# Editing a minibinder against a DUF6314 protein

Our target is a DUF6314 domain-containing protein from Paracoccaceae.

Target sequence: MTAPQALSDFLGTWDIERRIDSDRPGQGGRFRGTATISARESGALYHEKGRLMLPDGTGFLAERRYHWSADGTGGIAVRFDDGRPFHRIGLGAPGARDDHLCAADMYRVAYGFSRWPLWQSRWQVTGPAKDYLMVSDYRRSAASDLS

Starting binder: MSKLEKALEVIKKILGEQAVKPAEQYVKAGGSVTFTNEAGKRVRLQEFEDENGEKRYRVFDADDKLLAEY

In silico complex, binder last:
């Protein structure tokens, strides 16, 4: 198993299992869905969509998008859908870490690639009024006919 | 009341109380999020940074029409 070396290794459809852990009682959640990482003229579009389920059984359809591009230094620059910079994914190693500071809140991400093509992102968010962990497990969509 | 809290009041009014915490979590981790509740109401919440470096928030309806900005 080789860690991803380029943005092109991520292209395709991924199944997502996500959990959100919070110190506040009853504030966690689970998400099940897919991410499609699709080539574009200058990079790729990350588009995830799925069902978010709260502990009380309430559900939402949730979706979001990011723009991914090769950054010329062996990594991926991740931008919000309006183009503002978000963070970077360093490639070529079994994991990558980055930080995104937004006012007094620190968003720390850790990517795990040691079981590629199984991979994980962990977002730890800390601030004056925040302390939660969001963990997403990705696997390539095995239900496709392209095996 | 913070700008995010004002945006979340709009989310509460359209999507219901249970959407408030998830919308906060997702917009903080994603910069923009679209939710559709079980009644079929769809709303997008966007975080952005103004020219002074302050976090600001927009709420859009299902047709991407701006409902509010804080």
């Amino acid at each position: 198993m080789t860690a991803p070396q380029a943005l092109s290794d991520f292209l395709g459809t991924w199944d997502i299992e996500r959990r959100i852990d919070s110190d506040r009682p009853g504030q966690g959640g689970r998400f099940r869905g897919t991410a499609t990482i699709s080539a574009r003229e200058s990079g790729a579009l990350y588009h995830e969509k799925g069902r978010l389920m709260l502990p009380d059984g309430t559900g939402f359809l949730a979706e979001r998008r990011y723009h991914w591009s090769a950054d010329g230094t062996g990594g991926i620059a991740v931008r919000f859908d309006d183009g503002r910079p978000f963070h970077r994914i360093g490639l070529g190693a079994p994991g990558a870490r980055d930080d995104h500071l937004c006012a007094a809140d620190m968003y720390r991400v850790a990517y795990g690639f040691s079981r590629w093509p199984l991979w994980q992102s962990r977002w730890q968010v800390t601030g004056p009024a925040k302390d939660y962990l969001m963990v997403s497990d990705y696997r390539r969509s095995a239900a496709s006919d392209l095996s | 009341m913070s700008k995010l809290e004002k945006a979340l009041e709009v989310i509460k009014k359209i999507l219901g109380e249970q959407a408030v915490k998830p919308a906060e979590q997702y917009v903080k981790a994603g910069g923009s999020v679209t939710f559709t509740n079980e009644a079929g109401k769809r709303v997008r919440l966007q975080e952005f940074e103004d020219e002074n470096g302050e976090k600001r928030y927009r709420v859009f309806d299902a047709d991407d029409k701006l409902l509010a900005e804080y």

Every structure here is predicted, and every verdict on binding is computed from those structures rather than measured.

## Ala29Gln

We begin in the binder's second helix, where Ala29 only grazes target Arg64, Tyr66, Phe86, Tyr107 and Tyr132. With Ala29Gln, the complex is predicted to form more readily. Glutamine packs on target Tyr107 and Met134 and hydrogen-bonds to Tyr132, with a backbone hydrogen bond to Tyr66. It likely fills space that alanine leaves empty. This variant becomes the template, our best design so far and the basis for further edits.

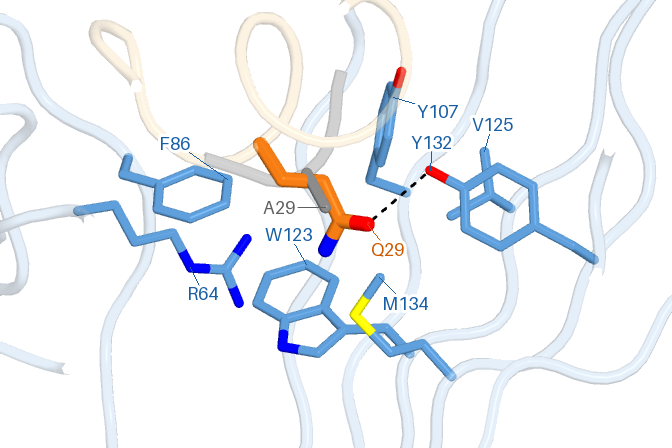
Ala29Gln, with the old side chain gray, the new one orange, and target residues including Arg64, Tyr107, Tyr132 and Met134 blue. In every panel, a dashed line is a polar contact in that particular model; the discussion ignores those that don't recur across predictions.

## Thr36Asn

In the binder's first strand, Thr36 pairs backbones with target Leu61 and packs against it. Relative to the template, Thr36Asn is predicted to bind worse. Asparagine holds no steady contact, and binder Gln18 and Lys21 also lose packing. Threonine's branched side chain favors strands, which may support the pairing.

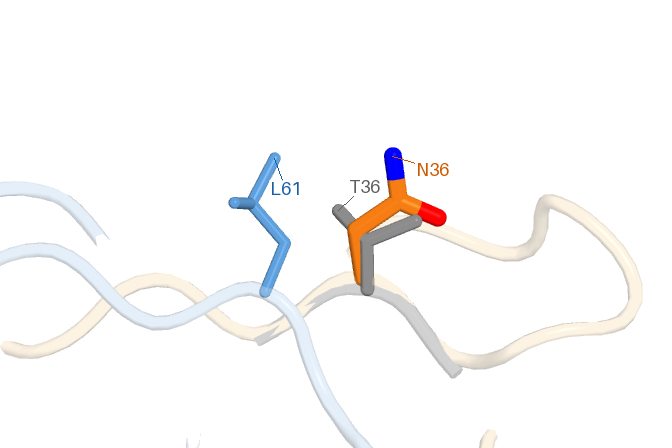
Thr36Asn beside target Leu61.

## Arg42Lys

Arg42, in the binder's second strand, forms a salt bridge with target Glu63. For Arg42Lys, the computed binding is weaker. Lysine keeps the charge but hardly reaches the glutamate, so arginine's length and broad tip seem to matter.

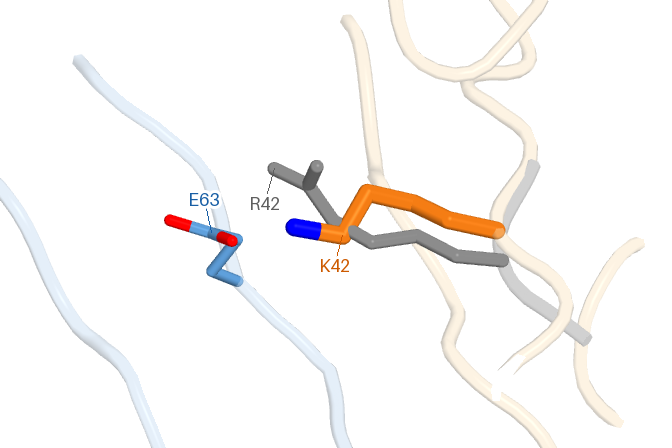
Arg42Lys beside target Glu63.

## Gly30Asn

Binder Gly30, in the loop after the second helix, brushes target Arg64, Arg65, Tyr66, Phe80 and Asp81. With Gly30Asn, the complex is expected to form less readily. Asparagine packs on and hydrogen-bonds to target Arg64 and Tyr66, and binder Tyr26 gains packing. But binder Glu24 loses its salt bridge to target Lys130, and binder Lys21 and Gln25 lose contacts too. Accommodating a side chain here may displace the helix.

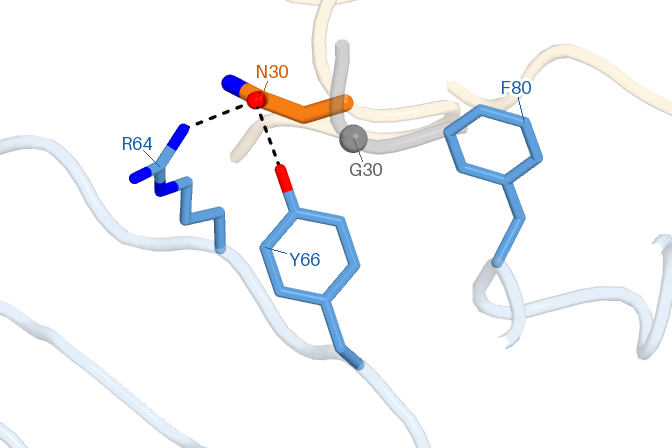
Gly30Asn with target Arg64, Tyr66 and Phe80.

## Tyr26Met

Back on the helix, binder Tyr26 hydrogen-bonds to target Arg18 and packs on Arg64. Compared with the template, Tyr26Met is predicted to bind better. Methionine packs on target Leu52 and Ala62 and makes a backbone hydrogen bond to Arg64, although binder Pro22 and Glu24 each lose a contact. A slender, flexible chain may fit this nonpolar patch better than a rigid ring. We carry Met26 forward alongside Gln29.

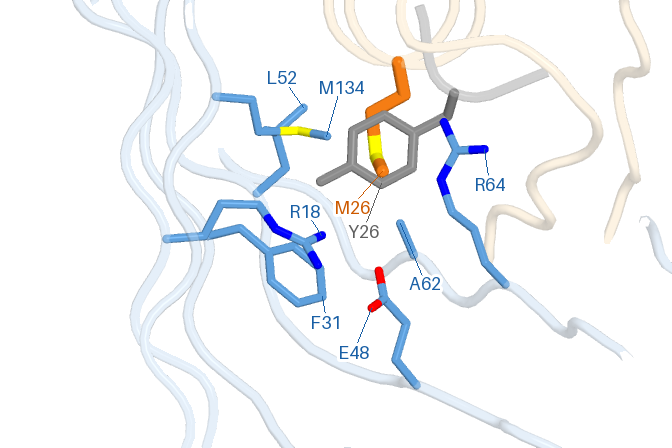
Tyr26Met among target residues including Arg18, Leu52, Ala62 and Arg64.

## Lys21Pro

On the same helix, binder Lys21 makes a salt bridge with target Asp56. The computed result for Lys21Pro is weaker binding. Proline packs on target Gly26, binder Gln18 picks up a hydrogen bond to Asp56, and binder Lys28 sits near the like charge of target Lys130. Losing the salt bridge and constraining the helix could both contribute.

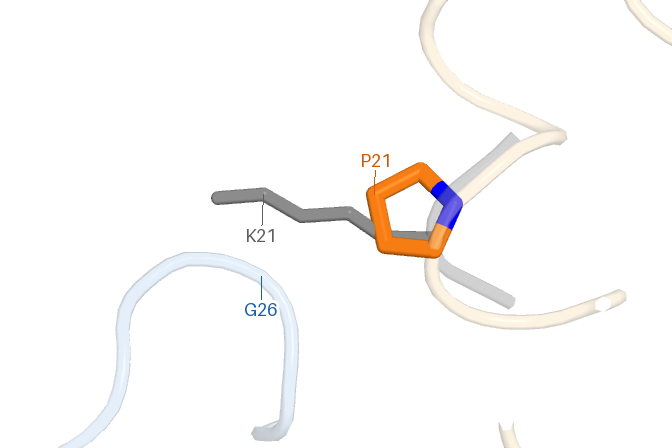
Lys21Pro near target Gly26, with the old binder laid onto the new pose.

## Pro22Leu

Next door, binder Pro22 rests on target Leu54 and Phe60. If we make Pro22Leu, the complex is predicted to form far less readily. Leucine packs on target Leu52 and Leu54 instead, and binder Lys28 again approaches target Lys130. Both side chains are nonpolar, so proline's compact shape or backbone constraint is probably what counts.

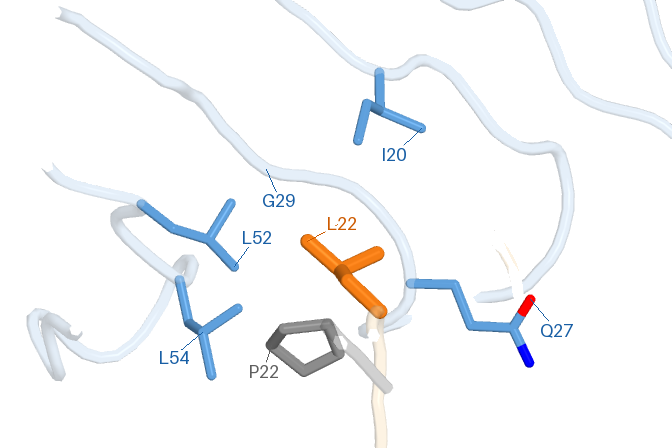
Pro22Leu near target Ile20, Leu52 and Leu54, with the old binder laid onto the new pose.

## Gly53Ala

Gly53, in the binder's third strand, makes only glancing contact with target Ala103. Relative to the template, Gly53Ala is expected to bind about the same. Alanine is just as peripheral, so its methyl group apparently has little to engage. We keep glycine.

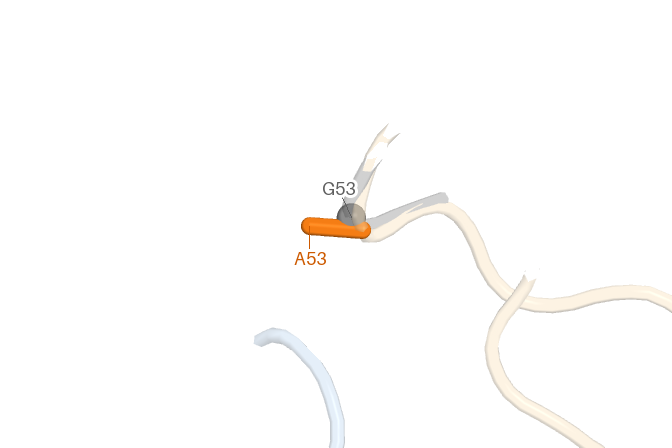
Gly53Ala, with no target residue close enough to be drawn.

## Gln29Ala

In the current template, binder Gln29 hydrogen-bonds to target Arg64 and packs on Met134. For Gln29Ala, the computed binding is much weaker. Alanine merely skims target Phe80 and Cys102, different neighbors that suggest a shifted pose. Glutamine is thus favored with either tyrosine or methionine at binder position 26, and may help anchor the helix.

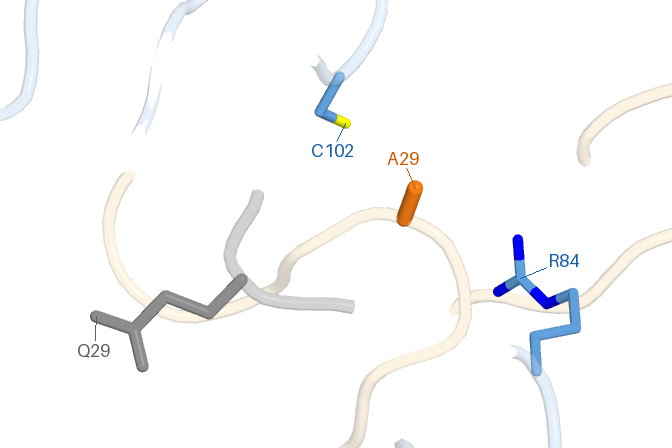
Gln29Ala near target Arg84 and Cys102, with the old binder laid onto the new pose.

## Phe48Tyr

In the binder's second strand, Phe48 lies against target Arg84. With Phe48Tyr, the complex is expected to form about as readily. Tyrosine packs on the same arginine, suggesting that the ring does the work and the hydroxyl adds little. Phenylalanine stays.

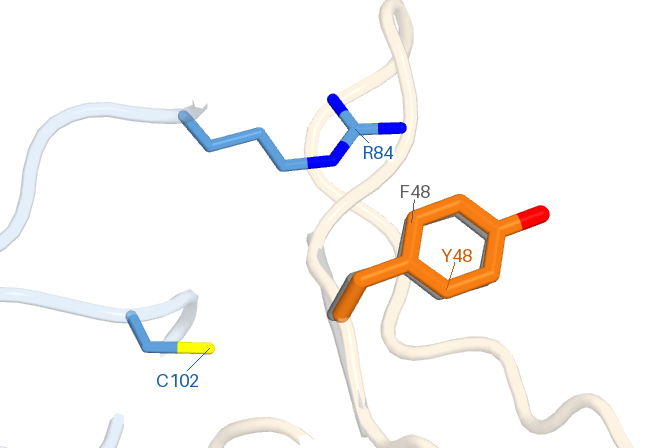
Phe48Tyr with target Arg84 and Cys102.

## Asn37Pro

Asn37, in the binder's first strand, packs on target Phe60. Against the template, Asn37Pro is predicted to bind far worse. Proline still touches Phe60, and binder Pro22 gains packing on target Leu52, but the bridge from binder Arg42 to target Glu63 disappears. Proline restricts the backbone and lacks an amide hydrogen, so it may distort this strand.

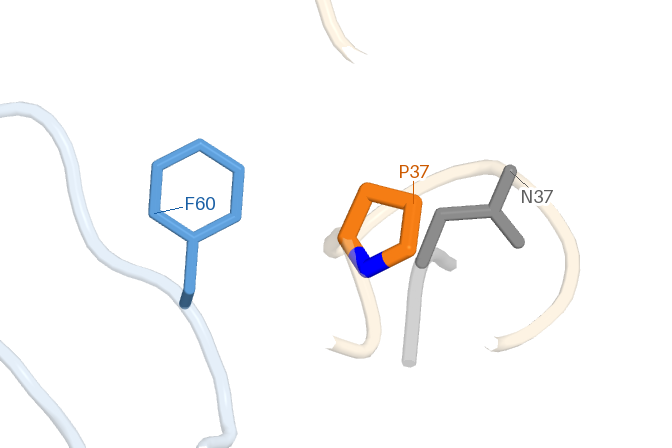
Asn37Pro beside target Phe60.

## Gln18Asn

Early in the second helix, binder Gln18 lightly touches target Thr58 and Phe60. Our prediction for Gln18Asn is weaker binding. Asparagine touches the same pair just as lightly, so the contacts don't explain the result. Its lower preference for helices is one possibility.

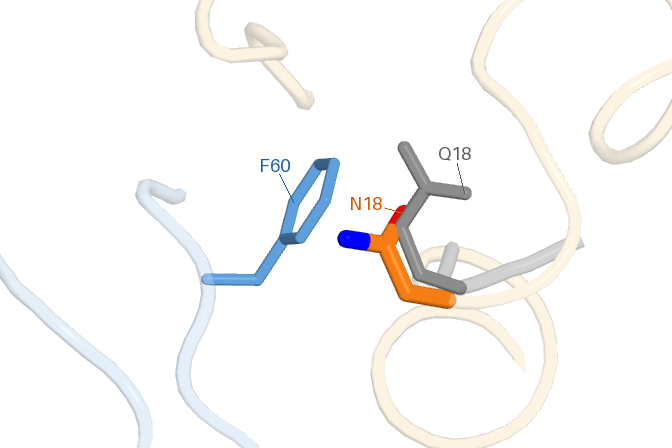
Gln18Asn beside target Phe60.

## Gln46Asn

Gln46 reaches from the binder's second strand to hydrogen-bond with target Asp82. With Gln46Asn, the complex is predicted to form much less readily. Asparagine has no lasting target contact. It offers the same amide on a chain one carbon shorter, which apparently leaves the aspartate out of reach.

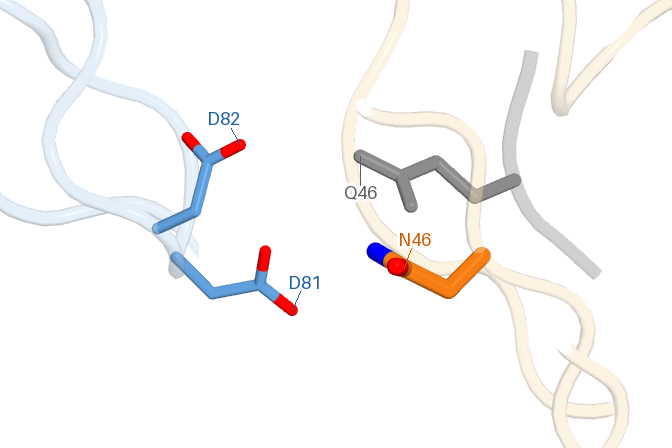
Gln46Asn with target Asp81 and Asp82.

## Met26Leu

Recall that binder Met26 packs on target Leu52 and Ala62, with a backbone hydrogen bond to Arg64. Relative to the template, Met26Leu is expected to bind far worse. Only the Leu52 contact survives. Since methionine is favored over both leucine and tyrosine, this site seems to need a long, unbranched chain as well as nonpolar character.

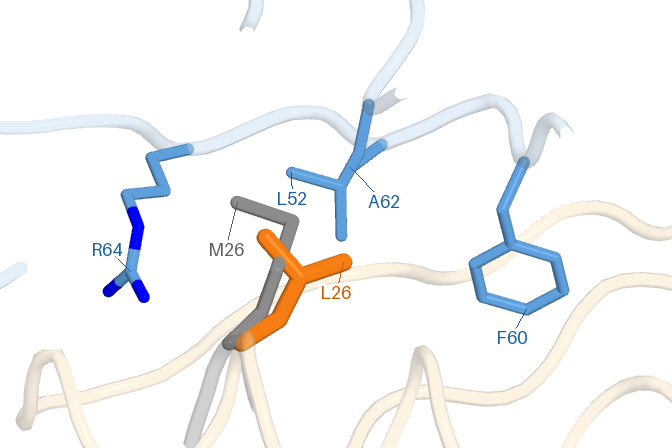
Met26Leu with target Leu52, Phe60, Ala62 and Arg64.

## Glu49Met

In the binder's second strand, Glu49 packs on target Cys102 and Ala103 and hydrogen-bonds to the Ala103 backbone. For Glu49Met, computed binding is essentially unaltered. Methionine gives up the hydrogen bond but preserves the packing, so the charge looks dispensable. The template keeps glutamate.

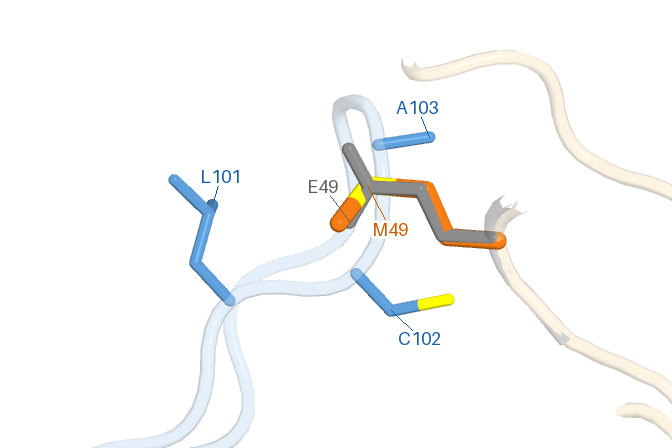
Glu49Met with target Leu101, Cys102 and Ala103.

## Thr34Lys

Thr34, in the binder's first strand, pairs backbones with target Glu63 and packs against it. With Thr34Lys, the complex is expected to form about as readily. Lysine retains both contacts, though it sits near positively charged target Arg65. Binder Lys28 gains a hydrogen bond to the backbone of target Ala129, while binder Met26 loses target Ala62 and binder Arg42 loses its salt bridge. The preserved backbone pairing may explain the tolerance. We keep threonine.

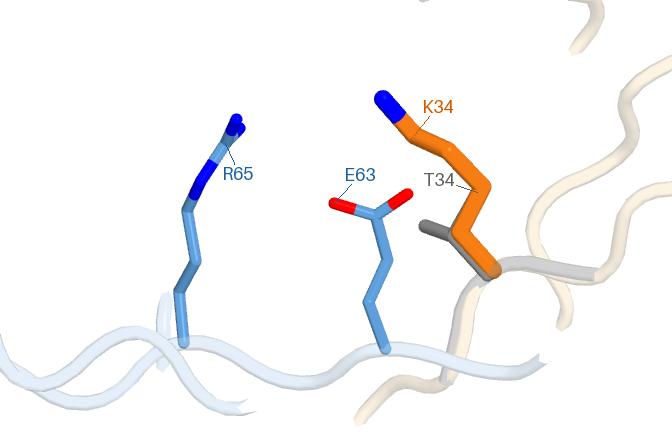
Thr34Lys with target Glu63 and Arg65.

## Gly30Tyr

In the present template, the binder's loop residue Gly30 makes a backbone hydrogen bond to target Arg64. Compared with that template, Gly30Tyr is predicted to bind far worse. Tyrosine packs on target Arg64 and Tyr66, but the hydrogen bond is gone. As with asparagine, added contacts don't help, which suggests that this turn needs glycine's small size or backbone freedom.

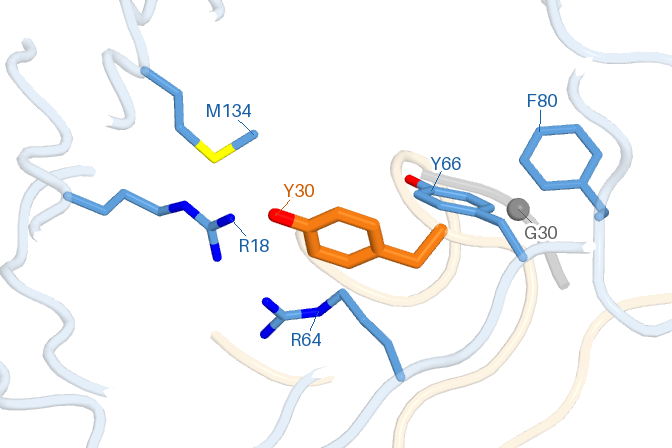
Gly30Tyr near target Arg64, Tyr66 and Phe80, with the old binder laid onto the new pose.

## Ser32Thr

Ser32, in the binder's first strand, hydrogen-bonds to target Asp81. For Ser32Thr, the computed binding is weaker. Threonine only packs on the aspartate. Binder Lys28 gains a hydrogen bond, but binder Gln25, Met26 and Phe35 each lose a contact. The extra methyl may misalign the hydroxyl and nudge the interface.

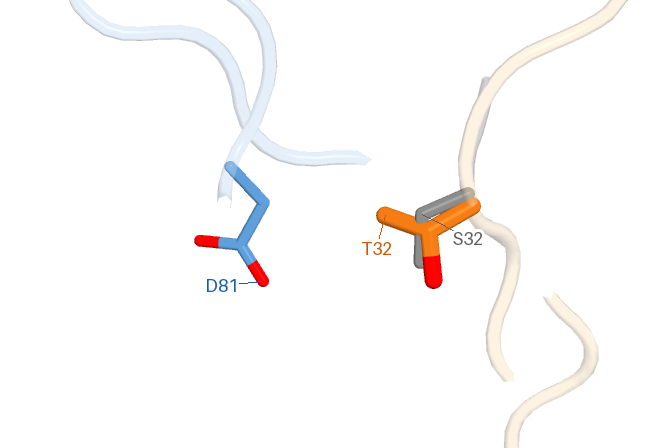
Ser32Thr beside target Asp81.

## What this target wants from a binder

Our best design is Tyr26Met/Ala29Gln. It has a confidently modelled interface and is predicted to bind far better than the starting binder.

Final sequence: MSKLEKALEVIKKILGEQAVKPAEQMVKQGGSVTFTNEAGKRVRLQEFEDENGEKRYRVFDADDKLLAEY

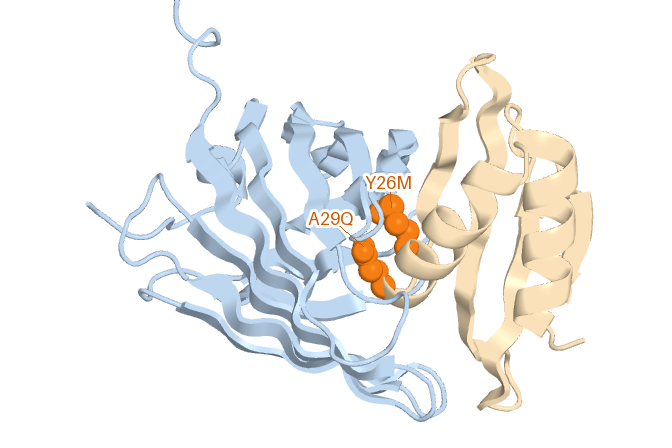
The final complex, with the target pale blue, the binder pale orange and the side chains that differ from the start as orange spheres.

So what do the predictions favor? On the binder's helix, they favor compact Pro22 against target Leu54 and Phe60, flexible Met26 against Leu52 and Ala62, and Gln29, long enough to meet Arg64 and Met134. The following loop does best with glycine at position 30.

They also favor an edge strand, in which binder Thr34 and Thr36 pair with the backbone of target Glu63 and Leu61. Around it, the target's acidic residues want partners of suitable reach and shape: binder Lys21 for Asp56, Ser32 for Asp81, Arg42 for Glu63 and Gln46 for Asp82.

Binder positions 34, 48, 49 and 53 tolerate the edits tried, without predicted gain. The predictions disfavor shorter side chains at 18, 29, 42 and 46, new prolines at 21 and 37, leucine at 22 or 26, asparagine at 36, and added bulk at 30 or 32. Against this target, even a chemically conservative edit can be costly in the model when it changes reach or shape.